Scientist: The surface this nanobody covers is a mostly helical patch, with an adjoining loop, on a DUF3263 domain-containing protein from Williamsia.

The target sequence is: MYASTRIQQHIARWTPDRYDTAMIEFALQWQYFGGGDAAEIFETFGLPERHYFQRLLGWMSADGVPGVDDDARCRITEVCHRRLAA

The starting nanobody is: QVQLQESGGGLVQAGGSLRLSCTTSGLPSNIKTVSWFRQAPGEEREFVGAIFLLSGLTDYADSVKGRFTISRDNAKNTFYLQMNSLKTEDTAVYYCAASRKWIADRPSDYDYWGQGTQVTVSS

In silico complex, binder last:
């Protein structure tokens, strides 16, 4: 799993892998609604919205994220571009 | 009304395999994860693994990685914990639980719990 490789090297319990997966899950939930509210993104992940969408776009641009089909990848990518262009 | 029901527990010899089931009904649409926990006598509940409901991605405690696998059958509203290469230290009551939180690190982060099913691994 691309997003989790670095995380596996550090972990004996709940992992940063969970945070990456949670960000993907959040993106899937809000893919049809503009990608999610900046305040909720910050409260949930501790990231400014630009950093969140930059990271998300990086994952969507790589070779596959398990659990994200091609339609969702395209939609989330479009959302990321829109949010980053603002 | 939300219900989670574990089944499939029992006695198994070390090195053996067992599959647990967690049948769900009435889970709210804002549930983010379903996870398995286990509790040995006199111990606190220990995270075993989780599945994220939108992506299907999974994560596991280091102690079970490579031996345990979580899967889901949407048609049956059921989550599975496949346990292979069982060890005596895997003996515990196993619980499934569901959380509304995006990041759920501890048992207190879980909103709904099953009753538990006993797994006993004999040497």
């Amino acid at each position: 799993m691309y997003a989790s490789t670095r995380i596996q090297q550090h972990i004996a319990r709940w992992t940063p892998d969970r945070y990456d997966t949670a960000m993907i899950e959040f993106a899937l939930q809000w893919q049809y609604f503009g990608g999610g509210d900046a305040a909720e993104i910050f409260e949930t992940f501790g990231l400014p919205e630009r950093h969140y969408f930059q990271r998300l776009l990086g994952w969507m641009s790589a070779d596959g994220v398990p659990g994200v089909d091609d339609d969702a990848r395209c939609r989330i990518t479009e959302v990321c571009h829109r949010r980053l262009a603002a | 009304q939300v219900q989670l029901q574990e089944s499939g527990g029992g006695l198994v010899q070390a090195g053996g395999s067992l599959r647990l089931s967690c049948t769900t009904s009435g889970l709210p649409s804002n549930i983010k994860t379903v996870s398995w926990f286990r509790q040995a006598p006199g111990e606190e509940r220990e995270f075993v693994g989780a599945i994220f409901l939108l992506s299907g991605l999974t994560d596991y405690a280091d102690s079970v990685k490579g031996r345990f696998t979580i899967s889901r059958d949407n048609a049956k509203n059921t989550f599975y914990l496949q346990m292979n290469s069982l060890k005596t230290e895997d003996t515990a009551v196993y619980y499934c639980a569901a959380s509304r939180k995006w990041i759920a690190d501890r048992p207190s982060d879980y909103d709904y719990w099953g009753q538990g099913t006993q797994v006993t691994v004999s040497s």

How do they meet?

Colleague: The binder's CDR2 gathers around target E25, while CDR3 reaches target R18, Y19, F26 and T44. Numbering runs sequentially along each chain, with no antibody scheme. Every structure and change in binding here is computed rather than measured.

Scientist: With the starting design as the current lead, what does L54->K do?

Colleague: Binder L54, in CDR2, lies against target E25, L28 and Q29, with a backbone hydrogen bond to E25. The swap is predicted to impair binding. Lysine keeps the same contacts, so they don't explain the loss, though a charge may sit poorly beside the target's nonpolar L28.

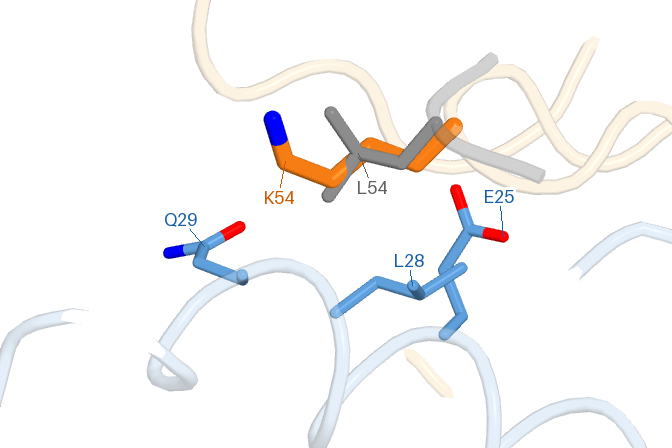
L54->K beside target E25, L28 and Q29, with the old side chain gray, the new one orange and target residues blue. Here and below, any dashes link polar atoms that lie close in one sampled model; some don't hold up in repeat predictions, and the text doesn't count them.

Scientist: What about F52->M + S55->A?

Colleague: In CDR2, F52 rests on target R18, T21, A22 and E25, while S55 touches G67 and hydrogen-bonds to E25 through backbone and side chain. The calculation strongly disfavors the pair and finds no reliable placement. Losing the ring, the hydroxyl or both could be responsible.

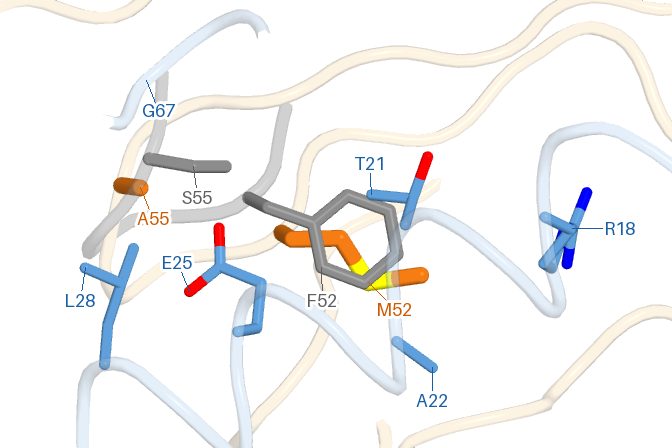
F52->M + S55->A among target R18, T21, A22, E25 and G67.

Scientist: And L57->F + W102->E?

Colleague: L57, in CDR2, touches target T21 and P66; W102, in CDR3, covers target E25, F26, Q29 and T44. This design is predicted to impair binding greatly, and its pose is uncertain. A carboxylate near target E25 could be repelled, but the two swaps' effects can't be separated.

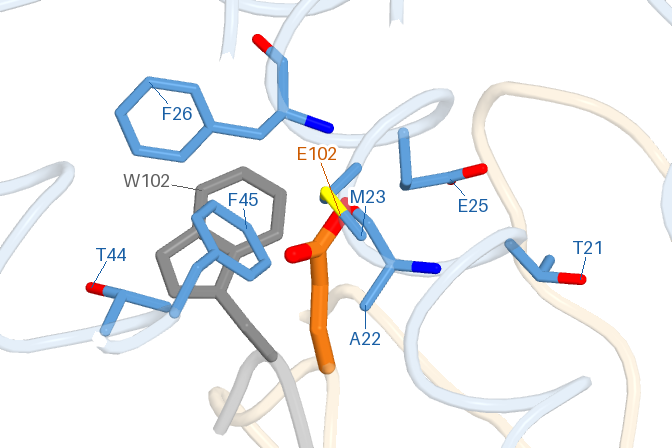
W102->E laid onto the earlier pose, near target E25, F26 and T44.

Scientist: How does W102->R + I103->L fare?

Colleague: It replaces that same tryptophan and its CDR3 neighbor, which leans on target Y19. The calculation heavily disfavors it, leaving no dependable contacts to read. Perhaps a positive charge cannot replace an aromatic face against target F26, although the leucine may also contribute.

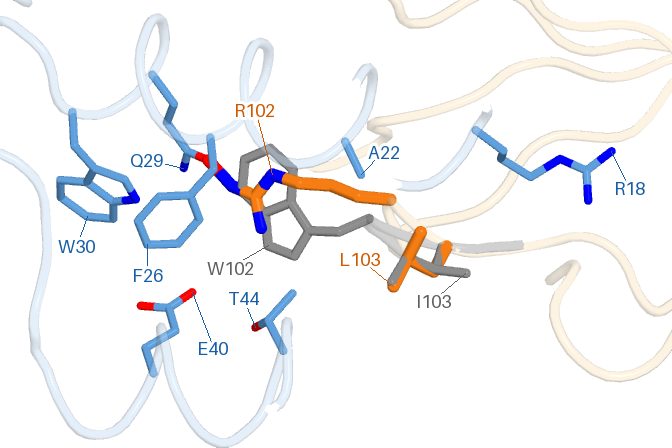
W102->R + I103->L with target R18, F26, Q29, E40 and T44.

Scientist: What happens with K32->G + Y110->M?

Colleague: K32, in CDR1, only grazes target E25, and Y110, in CDR3, just brushes target R18. Together the swaps are predicted to impair binding severely. No clear pose emerges, and such faint contacts don't explain why. An effect on the binder's loop shapes is possible.

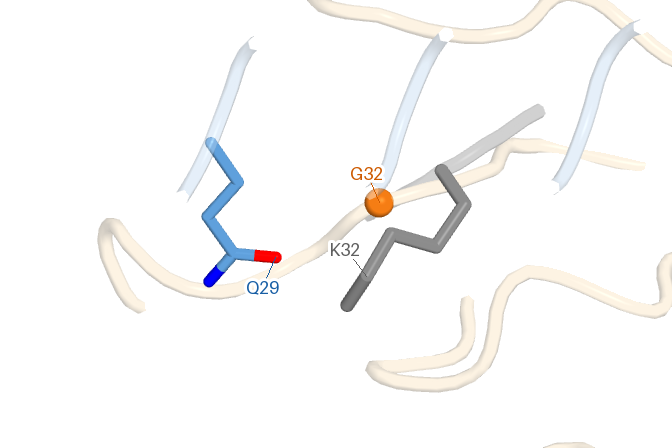
K32->G shown with target Q29.

Scientist: Suppose the design is L57->F + D105->E.

Colleague: Binder L57 spans target T21 and P66, whereas D105, in CDR3, has no lasting target contact. The calculation disfavors this design and cannot place it reliably. Phenylalanine might crowd the space between the target's helix and loop, but neither swap is isolated.

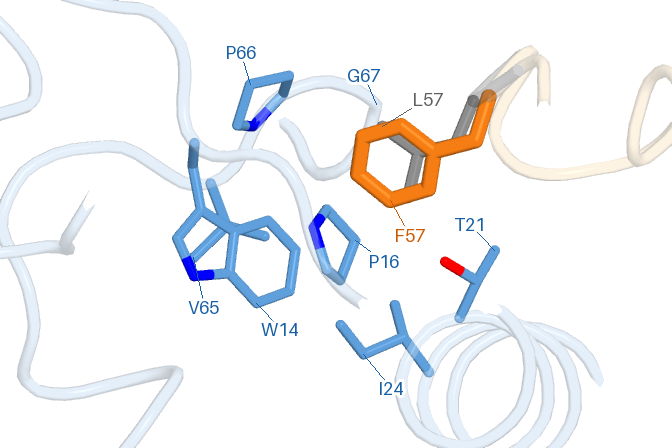
L57->F near target T21, I24, P66 and G67.

Scientist: What of S55->R + L57->Q?

Colleague: The serine hydrogen-bonds to target E25, and the leucine gives nonpolar contact with target T21 and P66. Replacing both is predicted to impair binding sharply, with no settled pose. Arginine may be too large for the serine's place, or glutamine too polar for the leucine's.

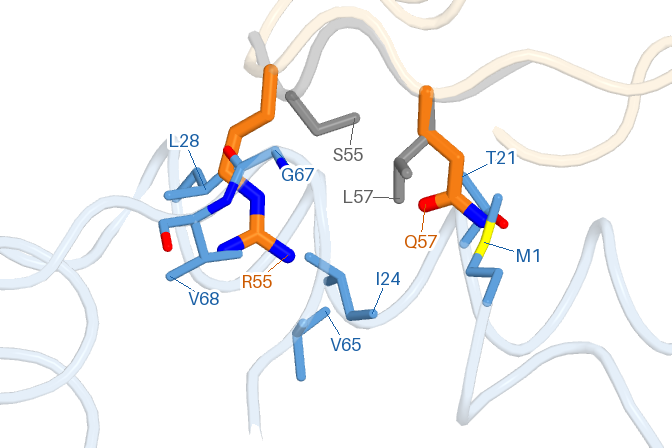
S55->R + L57->Q overlaid on the earlier pose, with target T21, I24, L28 and G67.

Scientist: And Y110->R on its own?

Colleague: That tyrosine makes only glancing contact with target R18. The swap is strongly disfavored by the calculation, so the starting design remains the current lead. Repulsion between the new arginine and target R18 is plausible, but there is no trustworthy pose to confirm it.

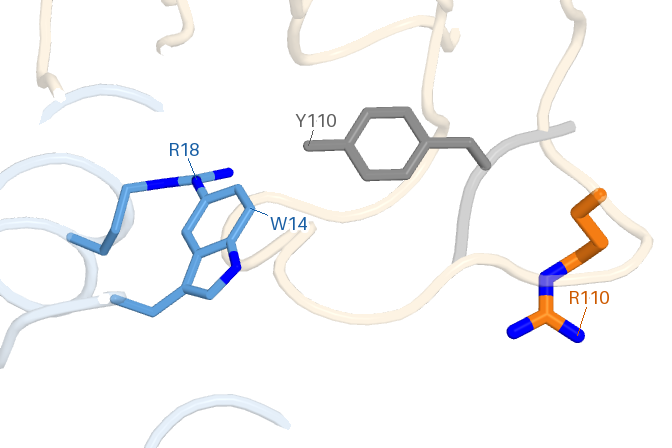
Y110->R placed on the earlier pose, with target W14 and R18.

Scientist: What does W102->F do?

Colleague: The tryptophan lies across target E25, F26, Q29 and T44. Phenylalanine is predicted to improve binding, and this becomes the current lead. It keeps those contacts except Q29, while binder L57 gains target I24. A smaller aromatic ring may let both loops settle more comfortably on the helix.

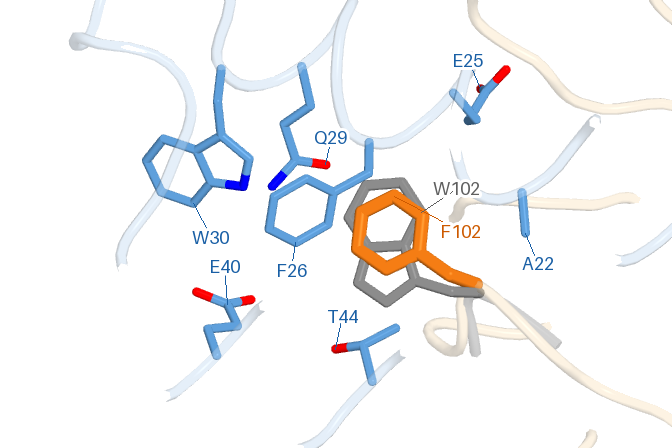
W102->F amid target E25, F26, Q29 and T44.

Scientist: From there, what about L53->K + F102->Y?

Colleague: L53, in CDR2, makes a backbone hydrogen bond to target E25, and F102 touches target E25, F26 and T44. The calculation favors the pair, and both carry forward. These contacts persist, while binder L57 loses a contact with target G67, so the gain has no obvious structural cause. Lysine may complement the target's acidic E25, or tyrosine may suit a partly polar rim; neither can take sole credit.

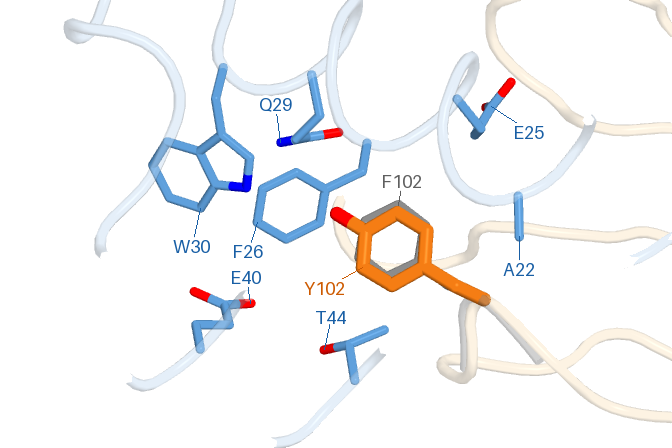
F102->Y with target E25, F26, E40 and T44.

Scientist: How does I103->R compare?

Colleague: In the current lead, I103 nestles against target Y19 and F45. The swap is predicted to impair binding. Arginine keeps Y19 and adds a hydrogen bond to the backbone of target T44, but loses F45. That bond apparently doesn't repay the loss of compact, nonpolar packing against aromatic rings.

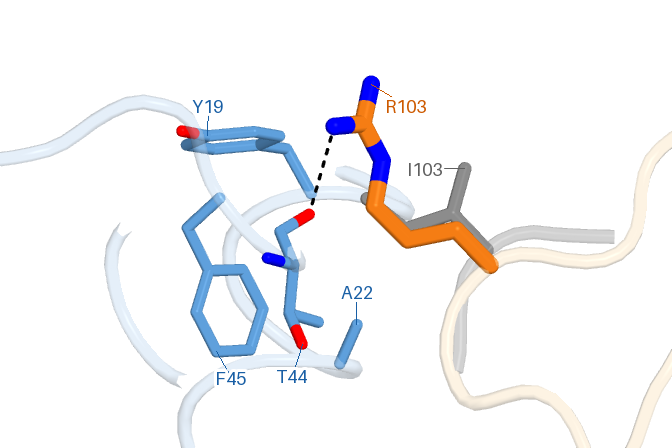
I103->R beside target Y19, A22, T44 and F45.

Scientist: What about L54->I?

Colleague: The leucine still meets target E25, L28 and Q29. Predicted binding is about unchanged, so the current lead keeps leucine. Isoleucine makes the same contacts and backbone hydrogen bond, suggesting that either nonpolar shape fits.

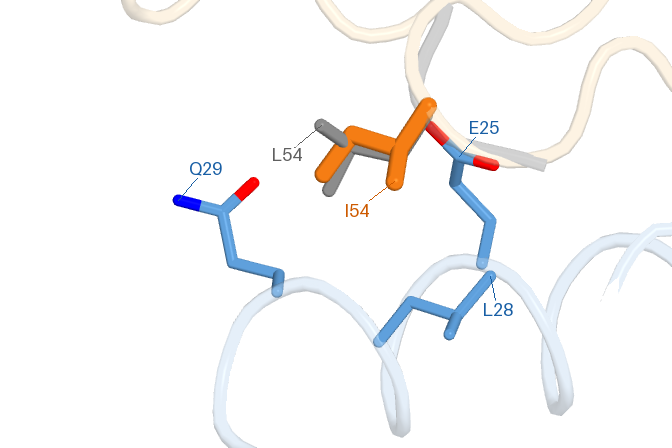
L54->I against target E25, L28 and Q29.

Scientist: And L54->H + S55->I?

Colleague: That replaces the same leucine along with the serine whose backbone and hydroxyl both hold target E25. The calculation disfavors this by a wide margin, and the arrangement is unresolved. Isoleucine cannot supply the hydroxyl's bond, and histidine is more polar than leucine, so either could matter.

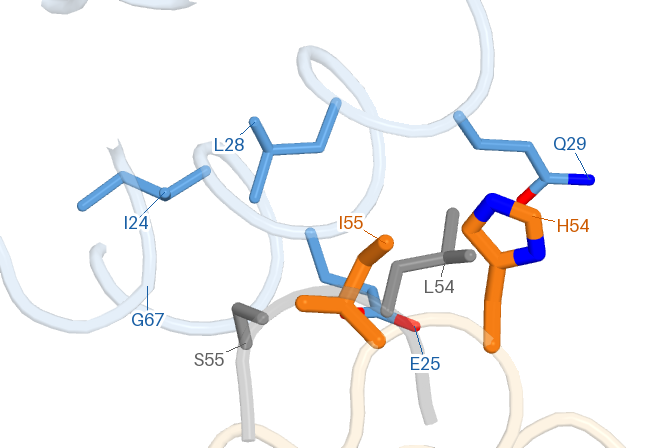
L54->H + S55->I among target I24, E25, L28, Q29 and G67.

Scientist: What comes of F52->V?

Colleague: The ring now covers target T21, A22 and E25. Valine is predicted to impair binding greatly, with no convincing pose. It is nonpolar too, but probably too short to span that stretch of helix. This single swap suggests that losing the ring could also account for the earlier F52->M + S55->A result.

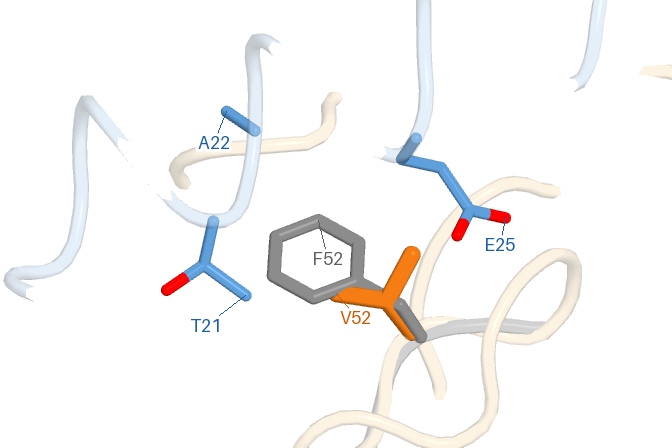
F52->V superimposed on the earlier pose, with target T21, A22 and E25.

Scientist: How about D59->V + D105->L?

Colleague: Both aspartates, in CDR2 and CDR3 respectively, skim target R18 in the current lead. The design is heavily disfavored by the calculation, and its placement is unclear. Removing both negative charges near that arginine may be costly, or a loop may change shape; the light contacts don't settle it.

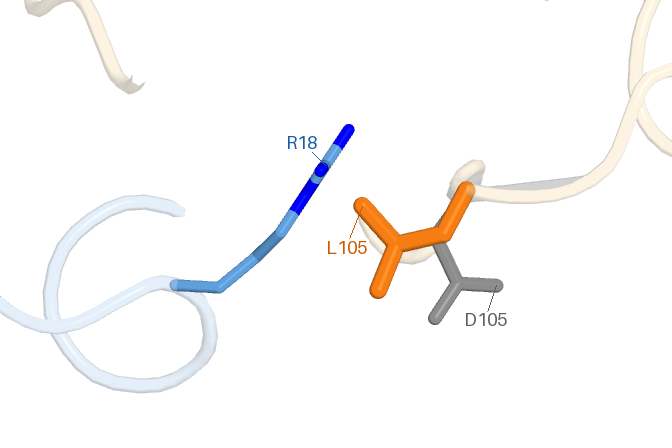
D105->L set on the earlier pose, with target R18.

Scientist: What does Y110->S do?

Colleague: In the current lead, this tyrosine has no persistent target contact. The calculation is essentially indifferent, and the swap isn't kept. Serine makes no steady contact either. The ring seems dispensable here, so the earlier arginine result may reflect its charge or the different design it was placed in.

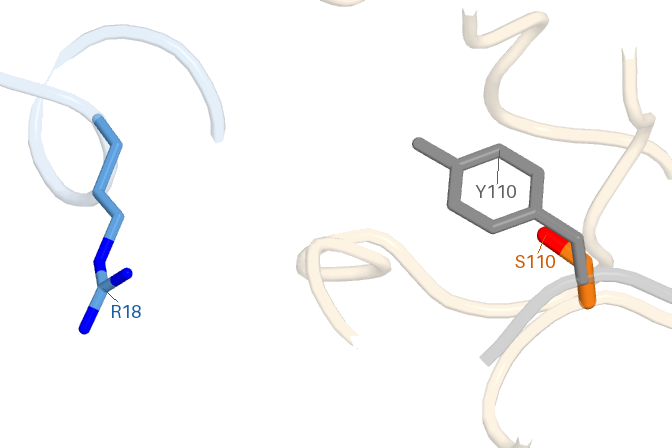
Y110->S shown with target R18.

Scientist: And L54->I + D59->I?

Colleague: Binder L54 sits on target E25, L28 and Q29, while D59 hardly reaches R18. The pair is predicted to improve binding and becomes the current lead. I54 preserves the leucine's contacts, I59 packs against target R18 and T21, and binder L57 regains target G67. Since L54->I alone is neutral, D59->I probably drives the gain, perhaps by covering the nonpolar parts of that arginine and threonine.

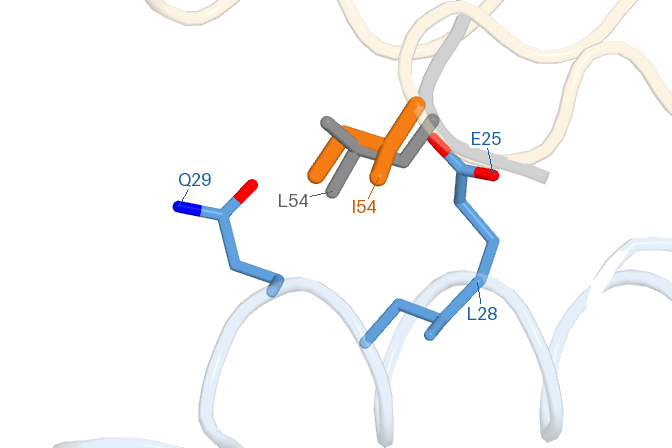
L54->I next to target E25, L28 and Q29.

Scientist: What about R100->S + R106->S?

Colleague: Neither CDR3 arginine consistently touches the target. Predicted binding stays about level, and the current lead stands. The serines form no stable contacts either, which fits positions outside the interface.

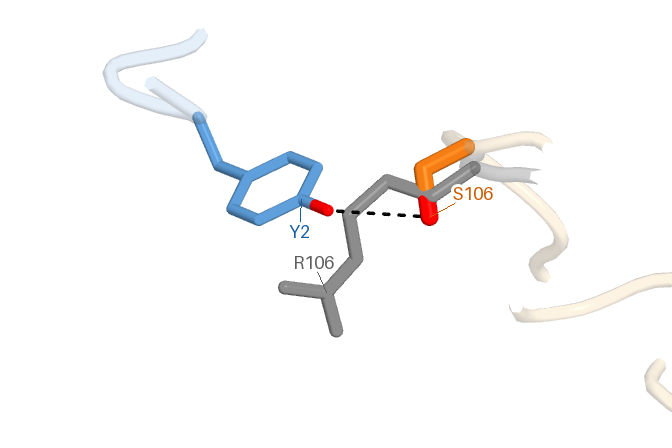
R106->S shown with target Y2.

Scientist: Which design comes out best overall?

Colleague: The one carrying L53->K + L54->I + D59->I + W102->Y. It is predicted to improve binding greatly over the start, with moderate confidence in the modelled interface.

Its sequence is: QVQLQESGGGLVQAGGSLRLSCTTSGLPSNIKTVSWFRQAPGEEREFVGAIFKISGLTIYADSVKGRFTISRDNAKNTFYLQMNSLKTEDTAVYYCAASRKYIADRPSDYDYWGQGTQVTVSS

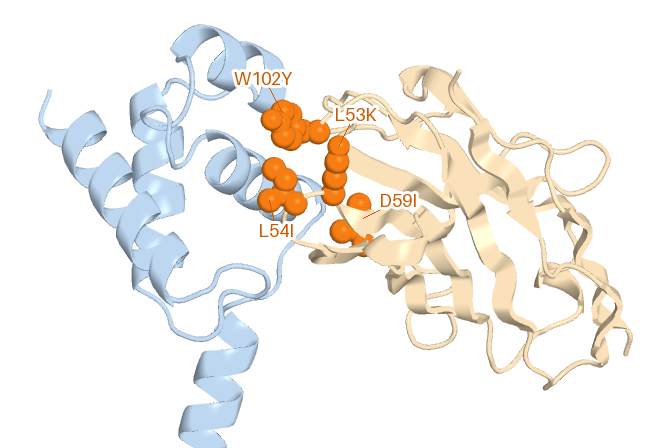
The whole final complex, with the target pale blue, the binder pale orange and side chains that differ from the start as orange spheres.

Scientist: So what does this target want from a binder?

Colleague: The predictions favor a CDR2 that holds target E25 through backbone hydrogen bonds from positions 53 to 55 and the small hydroxyl side chain of S55. Around that polar center they favor nonpolar packing: F52 over target T21 and A22, leucine or isoleucine at 54 against target L28, L57 between helix and loop, and isoleucine at 59 against target R18 and T21.

In CDR3, they favor phenylalanine or tyrosine at 102 against target F26 and T44, and isoleucine at 103 by target Y19, with the backbone bond from A104 to target R18 retained. Binder Y102 and K53 are supported only as a pair.

They argue against shrinking binder F52 to valine, or placing a positive charge at 54, 103 or 110. Designs that replace S55 or L57, or put a charge at 102, are all disfavored too, although that evidence comes entirely from paired swaps.